User: The target is a WYL domain-containing protein from Paenibacillus.

Target sequence: MLPWQKYTGRMVEIIYGDRSGQFSKRMIVIRSVQPDFIRAYCMERGAVRCFAIDRILAVQPVPSVKRTPSTSARQRELA

Starting antibody Fv, numbered sequentially along each chain: VH: QVQLVQSGAEVKKPGASVKVSCKAFGYTSNDYVIHWVRQAPGQGLEWVGWILIEDGVTNYAQKFQGRVTMTRDTSISTAYMELSRLRSDDTAVYYCARQAEGARALDIWGQGTMVTVSS VL: DIQMTQSPSSVSASVGDRVTIACRASESISNKLNWYQQRPGKAPQLLIYAASTLQSGVPSRFSGSGSGTDFTLTINSLQPEDFATYYCQQSGFLYWTFGGGTKLEIK

Structure prediction before any mutation:
């Protein structure tokens, strides 16, 4: 079992098996981790999707993709 | 329905930085990706990178690693691209564009922001 | 990085002509190839995605074909508004890349 929590906010490349038994390579940005699935933005779909953890057959991190913090809302309130 | 409106033209000296803004209209959530693409005068299109608006996660072309920073402010639906240590060959129109729903393509583009770097 | 080579770099044609523009990727990109049109002084517009799927609102005289490394944009019966620059672009990898462009001019 991979420690998926460590990859929140990171891009990974996965091999994912759908319910029909087809495999596909996906680039995803992990949003949140649940016991049985992860919510992630899927580059192929252009949308957030749920991925069943037991259908993730392989994982490779993409370390060049990094999180950038939000601009402070406090500074905007003064403008 | 979705529109992207960019900040106005900029004139900068070599060594300075520029920050271009891209305001998004017509979104109901932050689950979208903004790409930046530039075009030097008389030249082709060059991909700079993207930012996932909800998460603030970025992906930069290798050429721009270390000089480009993409940020966003979700409270005003605005993405930013900052390019530092400007050179004369950074003179270009800078476009923001959204990644389409259901496709790995750029279906809606901002009007472009001219950035001129002159000594 | 994946290199995208367009040919020709420019073409002169008349209204009513059929024009074909080629795009070649340095390695296989499956069907992850898009075509954009850029009129002078305007932002690019998406014409075709996934090699052959027409974007909504694009006239049927535009078509795309190919997979792997070799791709073609075809414009049947050119109209005056079709005189523009056309770019191919791969989106199959972490870093996206554009072709050099093909300028379509009035003969």

Advisor: All structures and binding effects discussed here come from computation rather than measurement.

User: Should the heavy R104S mutant be considered a downgrade from the starting design?

Advisor: No, it is a large predicted upgrade and becomes the baseline. With heavy Arg104 in CDR-H3, the antibody has no reliable placement on the target. With serine it settles into one, although Ser104 only grazes target Met43 and Glu44. The gain therefore probably comes from removing a long, charged side chain that does not fit.

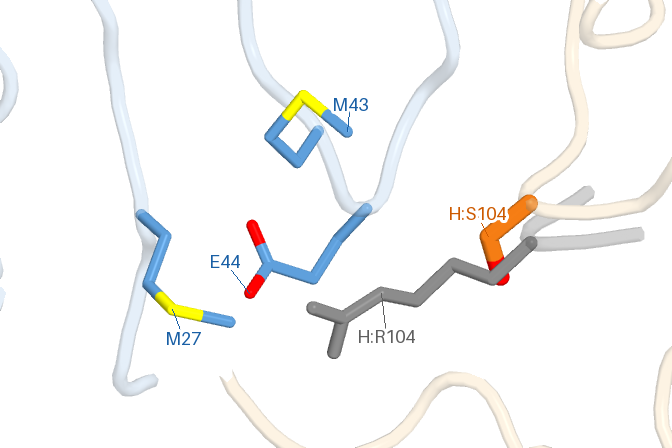
Heavy R104S is shown with the old side chain in gray, the new one in orange, and target Met27, Met43 and Glu44 in blue. These views use one predicted model apiece and draw its polar contacts as dashes; some don't hold up in repeat predictions, and the text doesn't count them.

User: Predict the effect of heavy T58E on complex formation.

Advisor: Complex formation is predicted to be disfavoured. Heavy Thr58 in CDR-H2 pairs backbone to backbone with target Lys66, makes another hydrogen bond to that backbone, and rests against target Thr68. Glutamate loses all of this and merely brushes target Val65, while heavy Met70 loses its backbone hydrogen bond to target Thr68. Threonine's branched side chain may help keep this segment extended for pairing.

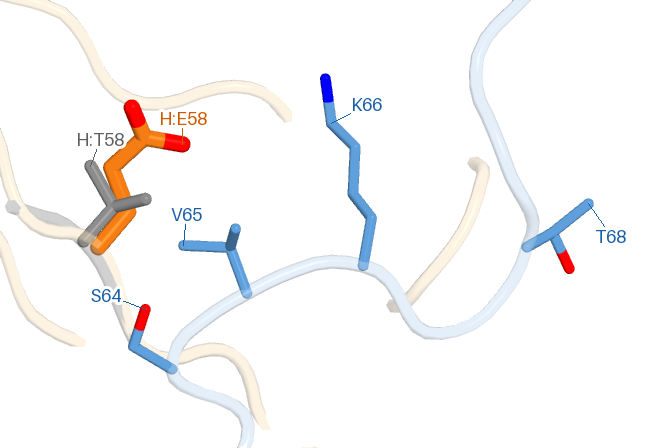
Heavy T58E is shown with target Ser64, Val65, Lys66 and Thr68.

User: Is heavy V33T with heavy V57I favourable or unfavourable for binding?

Advisor: Strongly unfavourable, as modelled. In CDR-H1, heavy Val33 packs against target Tyr41, and threonine makes a hydrogen bond there instead. In CDR-H2, heavy Val57 contacts target Gly9, Val29, Val65, Lys66 and Arg67, of which isoleucine keeps only Val29 and Arg67. Lost packing may explain the decline, but either mutation could be responsible.

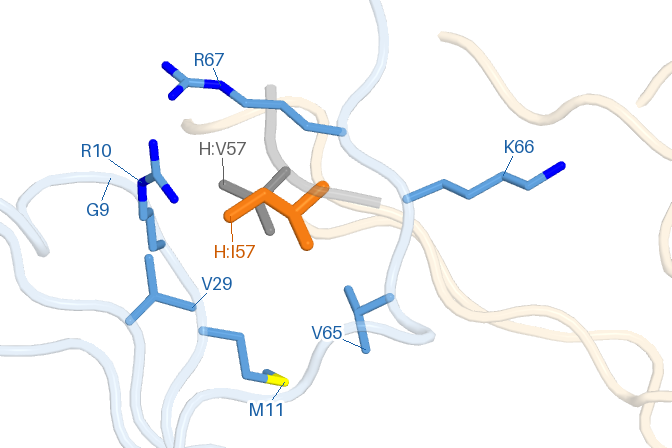
Heavy V57I is shown with target residues including Gly9, Val29, Val65, Lys66 and Arg67.

User: Is heavy G102E a downgrade from the baseline?

Advisor: Yes, a large predicted downgrade. Heavy Gly102 in CDR-H3 forms a backbone hydrogen bond with target Arg45, and the glutamate mutant has no dependable binding pose. Such a close approach between backbones may benefit from glycine's small size and flexibility.

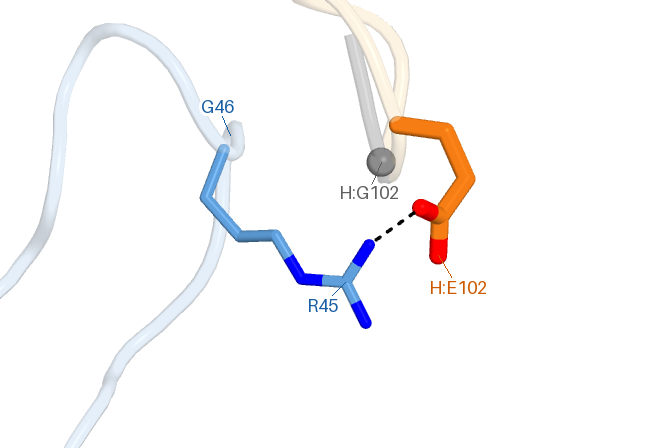
Heavy G102E is shown beside target Arg45 and Gly46.

User: What do heavy V57I and heavy A103I together do to complex formation?

Advisor: It is predicted to be strongly disfavoured. In the baseline, heavy Val57 nestles among target Gly9, Val29 and Val65 to Arg67, while heavy Ala103 in CDR-H3 lightly touches target Glu44, Arg45 and Gly46. The mutant cannot be placed with confidence. Both side chains grow, so crowding is plausible, though their effects cannot be separated.

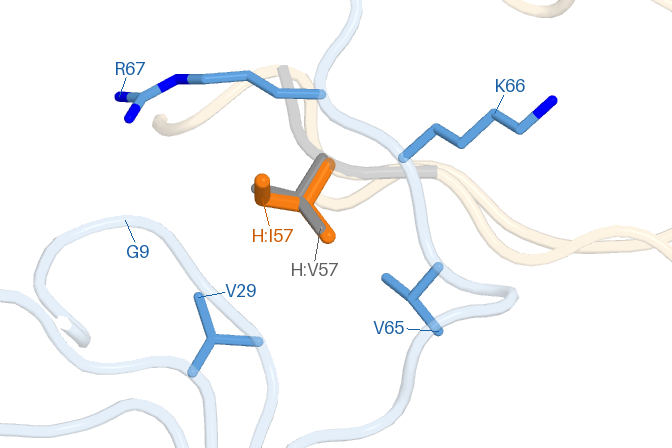
Heavy V57I is shown among target Gly9, Val29, Val65, Lys66 and Arg67.

User: State whether heavy N30T with heavy E54M is favourable or unfavourable for binding.

Advisor: Favourable in the prediction, and both mutations join heavy R104S in the baseline. Heavy position 30 in CDR-H1 makes no lasting target contact as either residue. In CDR-H2, heavy Met54 lies against target Arg31 just as glutamate does, and nearby heavy Asp31 loses its packing against target Val48. These contacts do not explain the gain, and neither mutation can be credited alone.

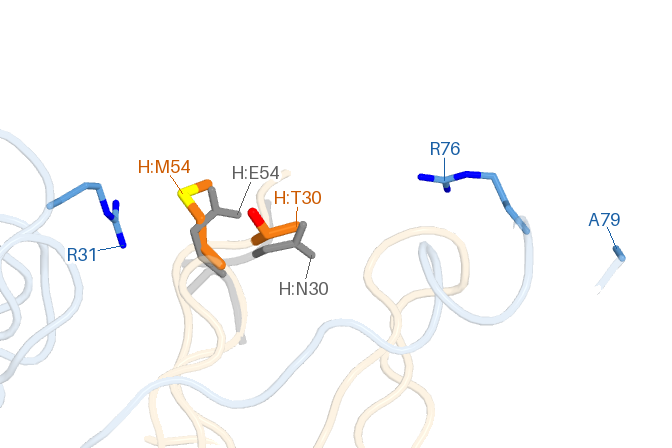
Heavy E54M and N30T are shown with target Arg31, Arg76 and Ala79.

User: Should heavy W50F with heavy E101N count as a downgrade?

Advisor: Yes, a large downgrade is predicted. Heavy Phe50 in CDR-H2 keeps tryptophan's contacts with target Met11 and Met43, and heavy Asn101 in CDR-H3 skims target Gly46 as glutamate does. Elsewhere, however, hydrogen bonds disappear between heavy Gly102 and target Arg45, and between heavy Asp55 and target Arg67. One or both mutations may shift how the loops sit.

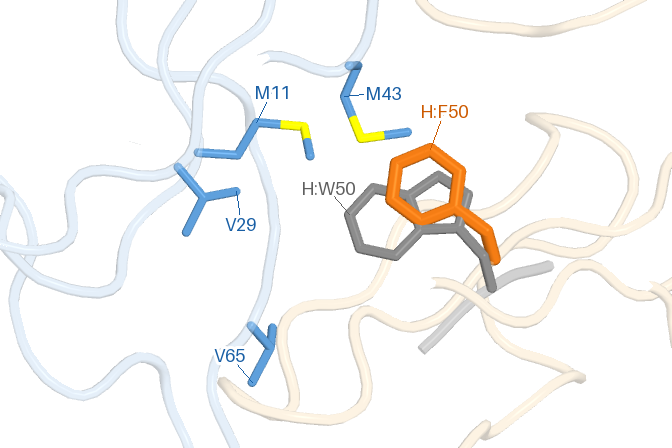
Heavy W50F is shown with target Met11, Val29, Met43 and Val65.

User: Predict how heavy G102D affects complex formation.

Advisor: Complex formation is predicted to be disfavoured. Heavy Asp102 keeps glycine's backbone hydrogen bond with target Arg45 and even adds a salt bridge to target Arg49. Since both acidic replacements fare worse than glycine, a side chain here may cost more in loop strain or in shedding water than a charge pair repays.

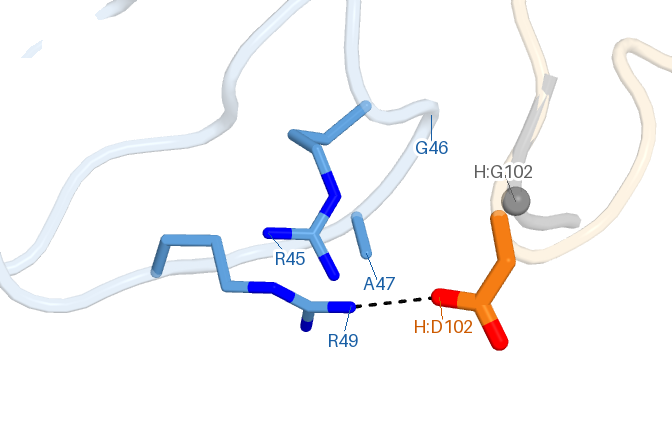
Heavy G102D is shown with target Arg45, Gly46, Ala47 and Arg49.

User: Is heavy S104H favourable or unfavourable for binding?

Advisor: It is predicted to be very unfavourable. Heavy Ser104 lightly touches target Met43 and Glu44, whereas histidine grazes only Met43. The neighbouring heavy Ala103 also loses the backbone hydrogen bond it makes with target Arg45 in this baseline. Taken with the arginine result, this suggests that heavy position 104 needs to stay small for CDR-H3 to lie close.

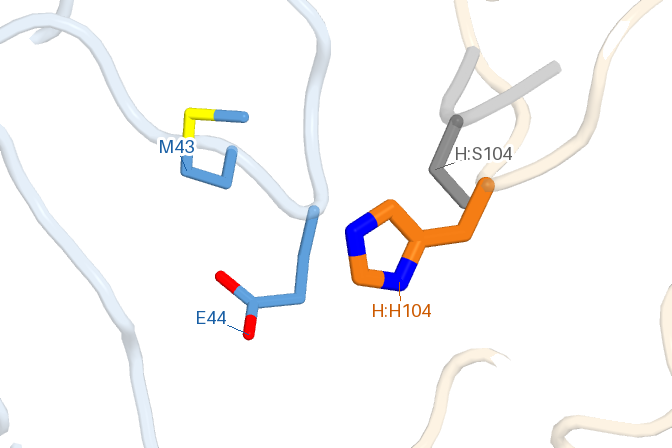
Heavy S104H is shown beside target Met43 and Glu44.

User: Would heavy V57N with heavy A103R be a downgrade?

Advisor: Yes, a severe one in the prediction. Heavy Val57 packs against target Gly9 and Val29 in the baseline, and heavy Ala103 pairs with the backbone of target Arg45. The mutant finds no convincing pose. A polar amide may suit the nonpolar patch poorly, or arginine may crowd the loop and repel target Arg45, but neither effect is isolated.

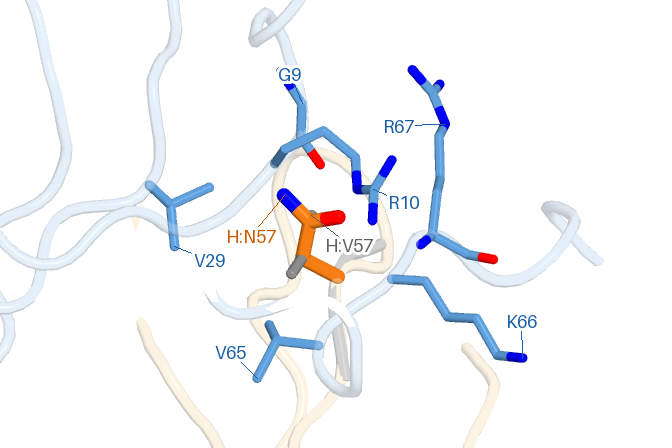
Heavy V57N is laid onto the baseline pose, near target residues including Gly9, Val29 and Val65.

User: What is the effect of heavy T58I on complex formation?

Advisor: Complex formation is predicted to be favoured, and this mutant becomes the baseline. Heavy Ile58 gives up threonine's extra hydrogen bond but keeps the backbone pairing with target Lys66, and it packs against Lys66 as well as target Thr68. Like threonine, isoleucine branches at the beta carbon, so it probably supports the same extended backbone while offering more nonpolar surface.

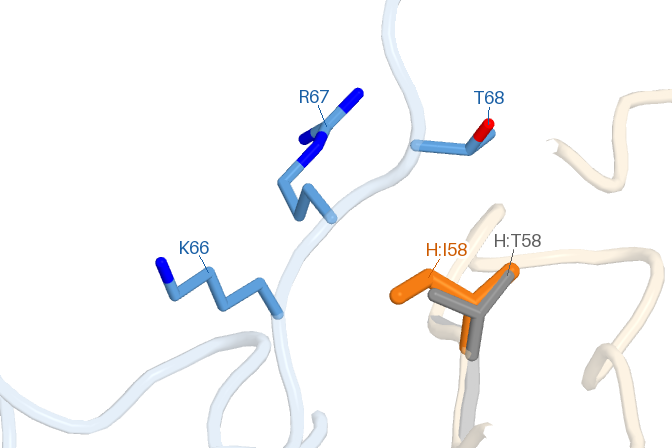
Heavy T58I is shown with target Lys66, Arg67 and Thr68.

User: State whether heavy E101R is favourable or unfavourable for binding.

Advisor: Unfavourable, as computed. Heavy Glu101 only skims target Gly46, and arginine adds just a glancing contact with target Arg45. Bringing a positive charge near that arginine may be the cost, though such faint contacts leave the reason uncertain.

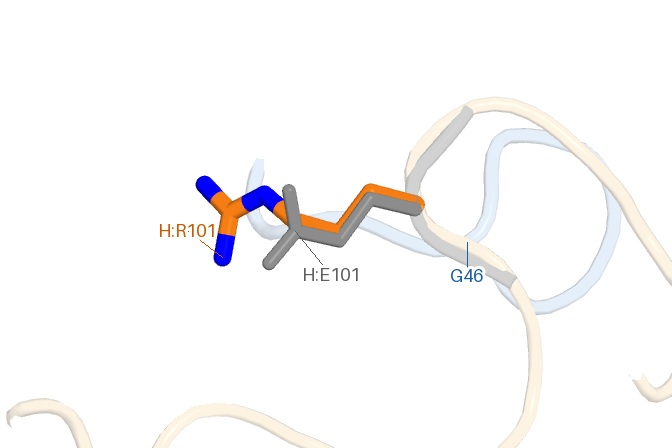
Heavy E101R is shown beside target Gly46.

User: Is light K32R a downgrade from the baseline?

Advisor: No, it is predicted to be essentially a lateral move, and the baseline keeps lysine. Light Lys32 in CDR-L1 rests against target Glu44, and arginine does the same. Either long, positive side chain seems to suit this acidic neighbour.

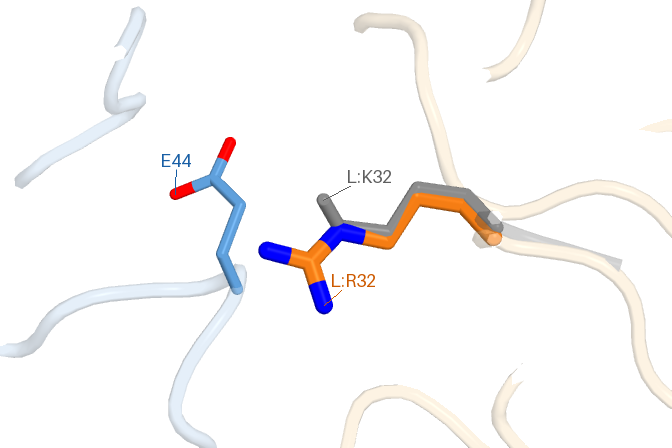
Light K32R is shown beside target Glu44.

User: Predict the effect of heavy Q99F on complex formation.

Advisor: It is predicted to be strongly disfavoured. Heavy Gln99 in CDR-H3 hydrogen bonds to the backbone of target Met43, and with phenylalanine no trustworthy pose emerges. The ring cannot replace that bond and may also be too bulky for the space.

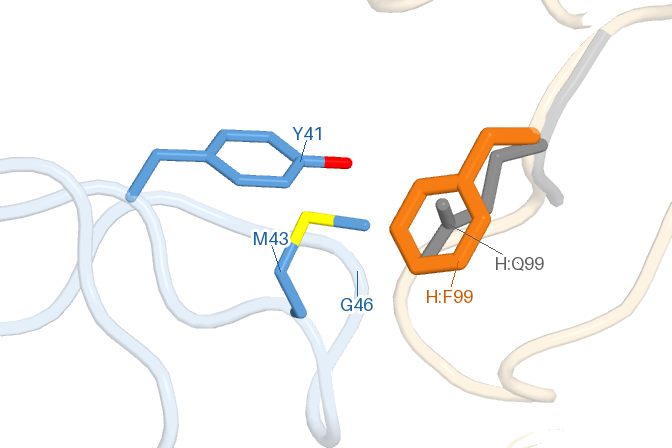
Heavy Q99F is laid onto the baseline pose, with target Tyr41, Met43 and Gly46.

User: Are heavy V33W and heavy L52W together favourable or unfavourable for binding?

Advisor: Highly unfavourable, according to the prediction. Heavy Val33 and the CDR-H2 residue heavy Leu52 both lie against target Tyr41, and Leu52 also meets target Val29. With two tryptophans, the antibody has no reliable placement. The large rings probably overfill a surface that smaller side chains already cover.

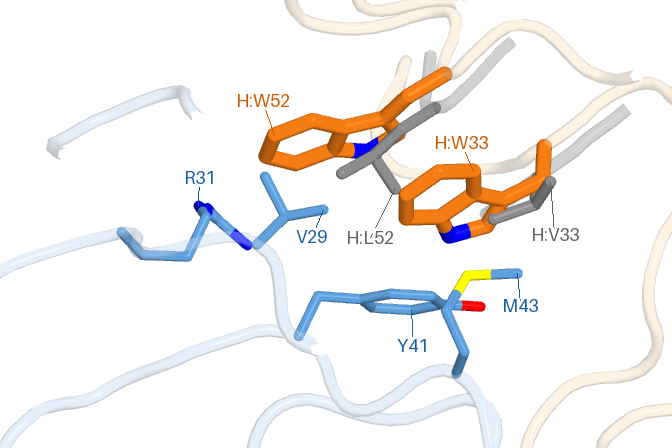
Heavy L52W and V33W are shown with target Val29, Arg31, Tyr41 and Met43.

User: Should heavy V33W alone be considered a downgrade?

Advisor: Yes, a large predicted downgrade. Heavy Trp33 keeps valine's contact with target Tyr41 and also reaches target Met43 and Gly46. Yet heavy Asp55 loses its salt bridge to target Arg31, heavy Met70 its hydrogen bond to target Thr68, and light Leu94 its packing against target Met27. The added bulk appears to gain local contacts by displacing other parts of the interface.

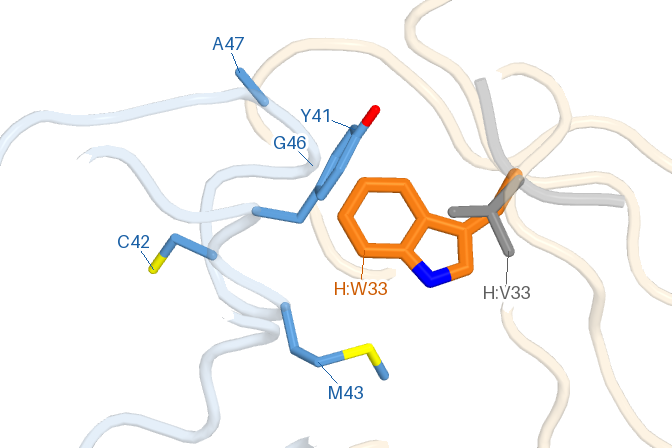
Heavy V33W is shown with target residues including Tyr41, Met43 and Gly46.

User: How does heavy I58L affect complex formation?

Advisor: Complex formation is predicted to be disfavoured. Heavy Leu58 retains the backbone pairing with target Lys66 and the packing against target Lys66 and Thr68. Some packing is gained elsewhere, but heavy Met70 loses its backbone hydrogen bond to target Thr68. Leucine, like glutamate, lacks a beta branch, which suggests that shape matters here beyond being nonpolar.

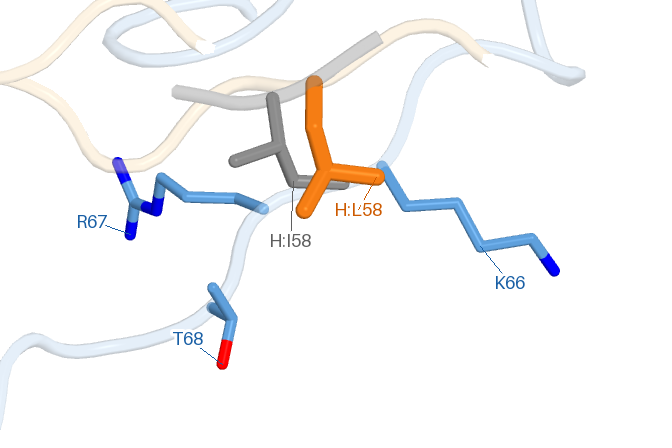
Heavy I58L is shown with target Lys66, Arg67 and Thr68.

User: Which design comes out best overall?

Advisor: The best carries heavy N30T, E54M, T58I and R104S. It is predicted to bind far better than the starting design, and its interface is modelled with confidence.

Final sequence: VH: QVQLVQSGAEVKKPGASVKVSCKAFGYTSTDYVIHWVRQAPGQGLEWVGWILIMDGVINYAQKFQGRVTMTRDTSISTAYMELSRLRSDDTAVYYCARQAEGASALDIWGQGTMVTVSS VL: DIQMTQSPSSVSASVGDRVTIACRASESISNKLNWYQQRPGKAPQLLIYAASTLQSGVPSRFSGSGSGTDFTLTINSLQPEDFATYYCQQSGFLYWTFGGGTKLEIK

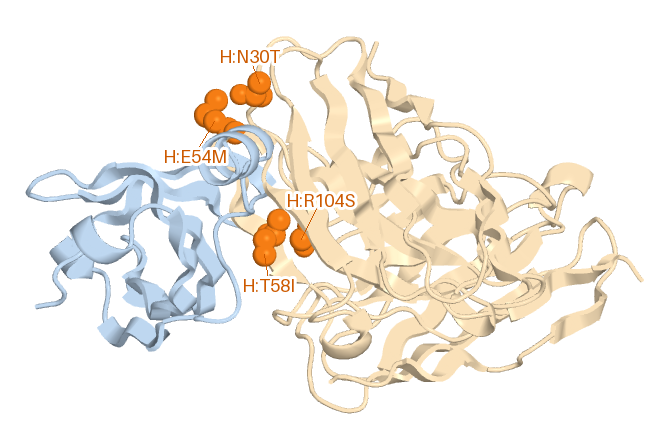
The whole final complex is shown with the target in pale blue, the antibody in pale orange, and the side chains that differ from the start as orange spheres.

User: What does this target want from a binder?

Advisor: The predictions favour backbone pairing along two target loops. On one, heavy Gly56 and the framework residue heavy Met70 bond to target Thr68, while heavy Ile58 pairs with target Lys66. A nonpolar, beta-branched side chain does best among those tried at heavy position 58. On the other, heavy Gly102 and Ala103 pair with target Arg45, and heavy Gln99 bonds to the backbone of target Met43. That loop appears to need a hydrogen-bonding side chain at heavy 99, glycine at 102 and a small residue at 104.

Between these anchors, the predictions favour modest nonpolar side chains at heavy Val33, Leu52 and Val57, covering target Tyr41, Val29 and Gly9, with heavy Trp50 against target Met11 and Met43 and light Leu94 against target Met27 and Val62. Complementary charges complete the interface, with heavy Asp31 and Asp55 at target Arg31 and lysine or arginine at light position 32 beside target Glu44.

They disfavour bulk at heavy 33, 99 and 104, acidic residues at heavy 58 and 102, and arginine at heavy 101. A new local contact is unlikely to help if it disturbs the backbone pairing.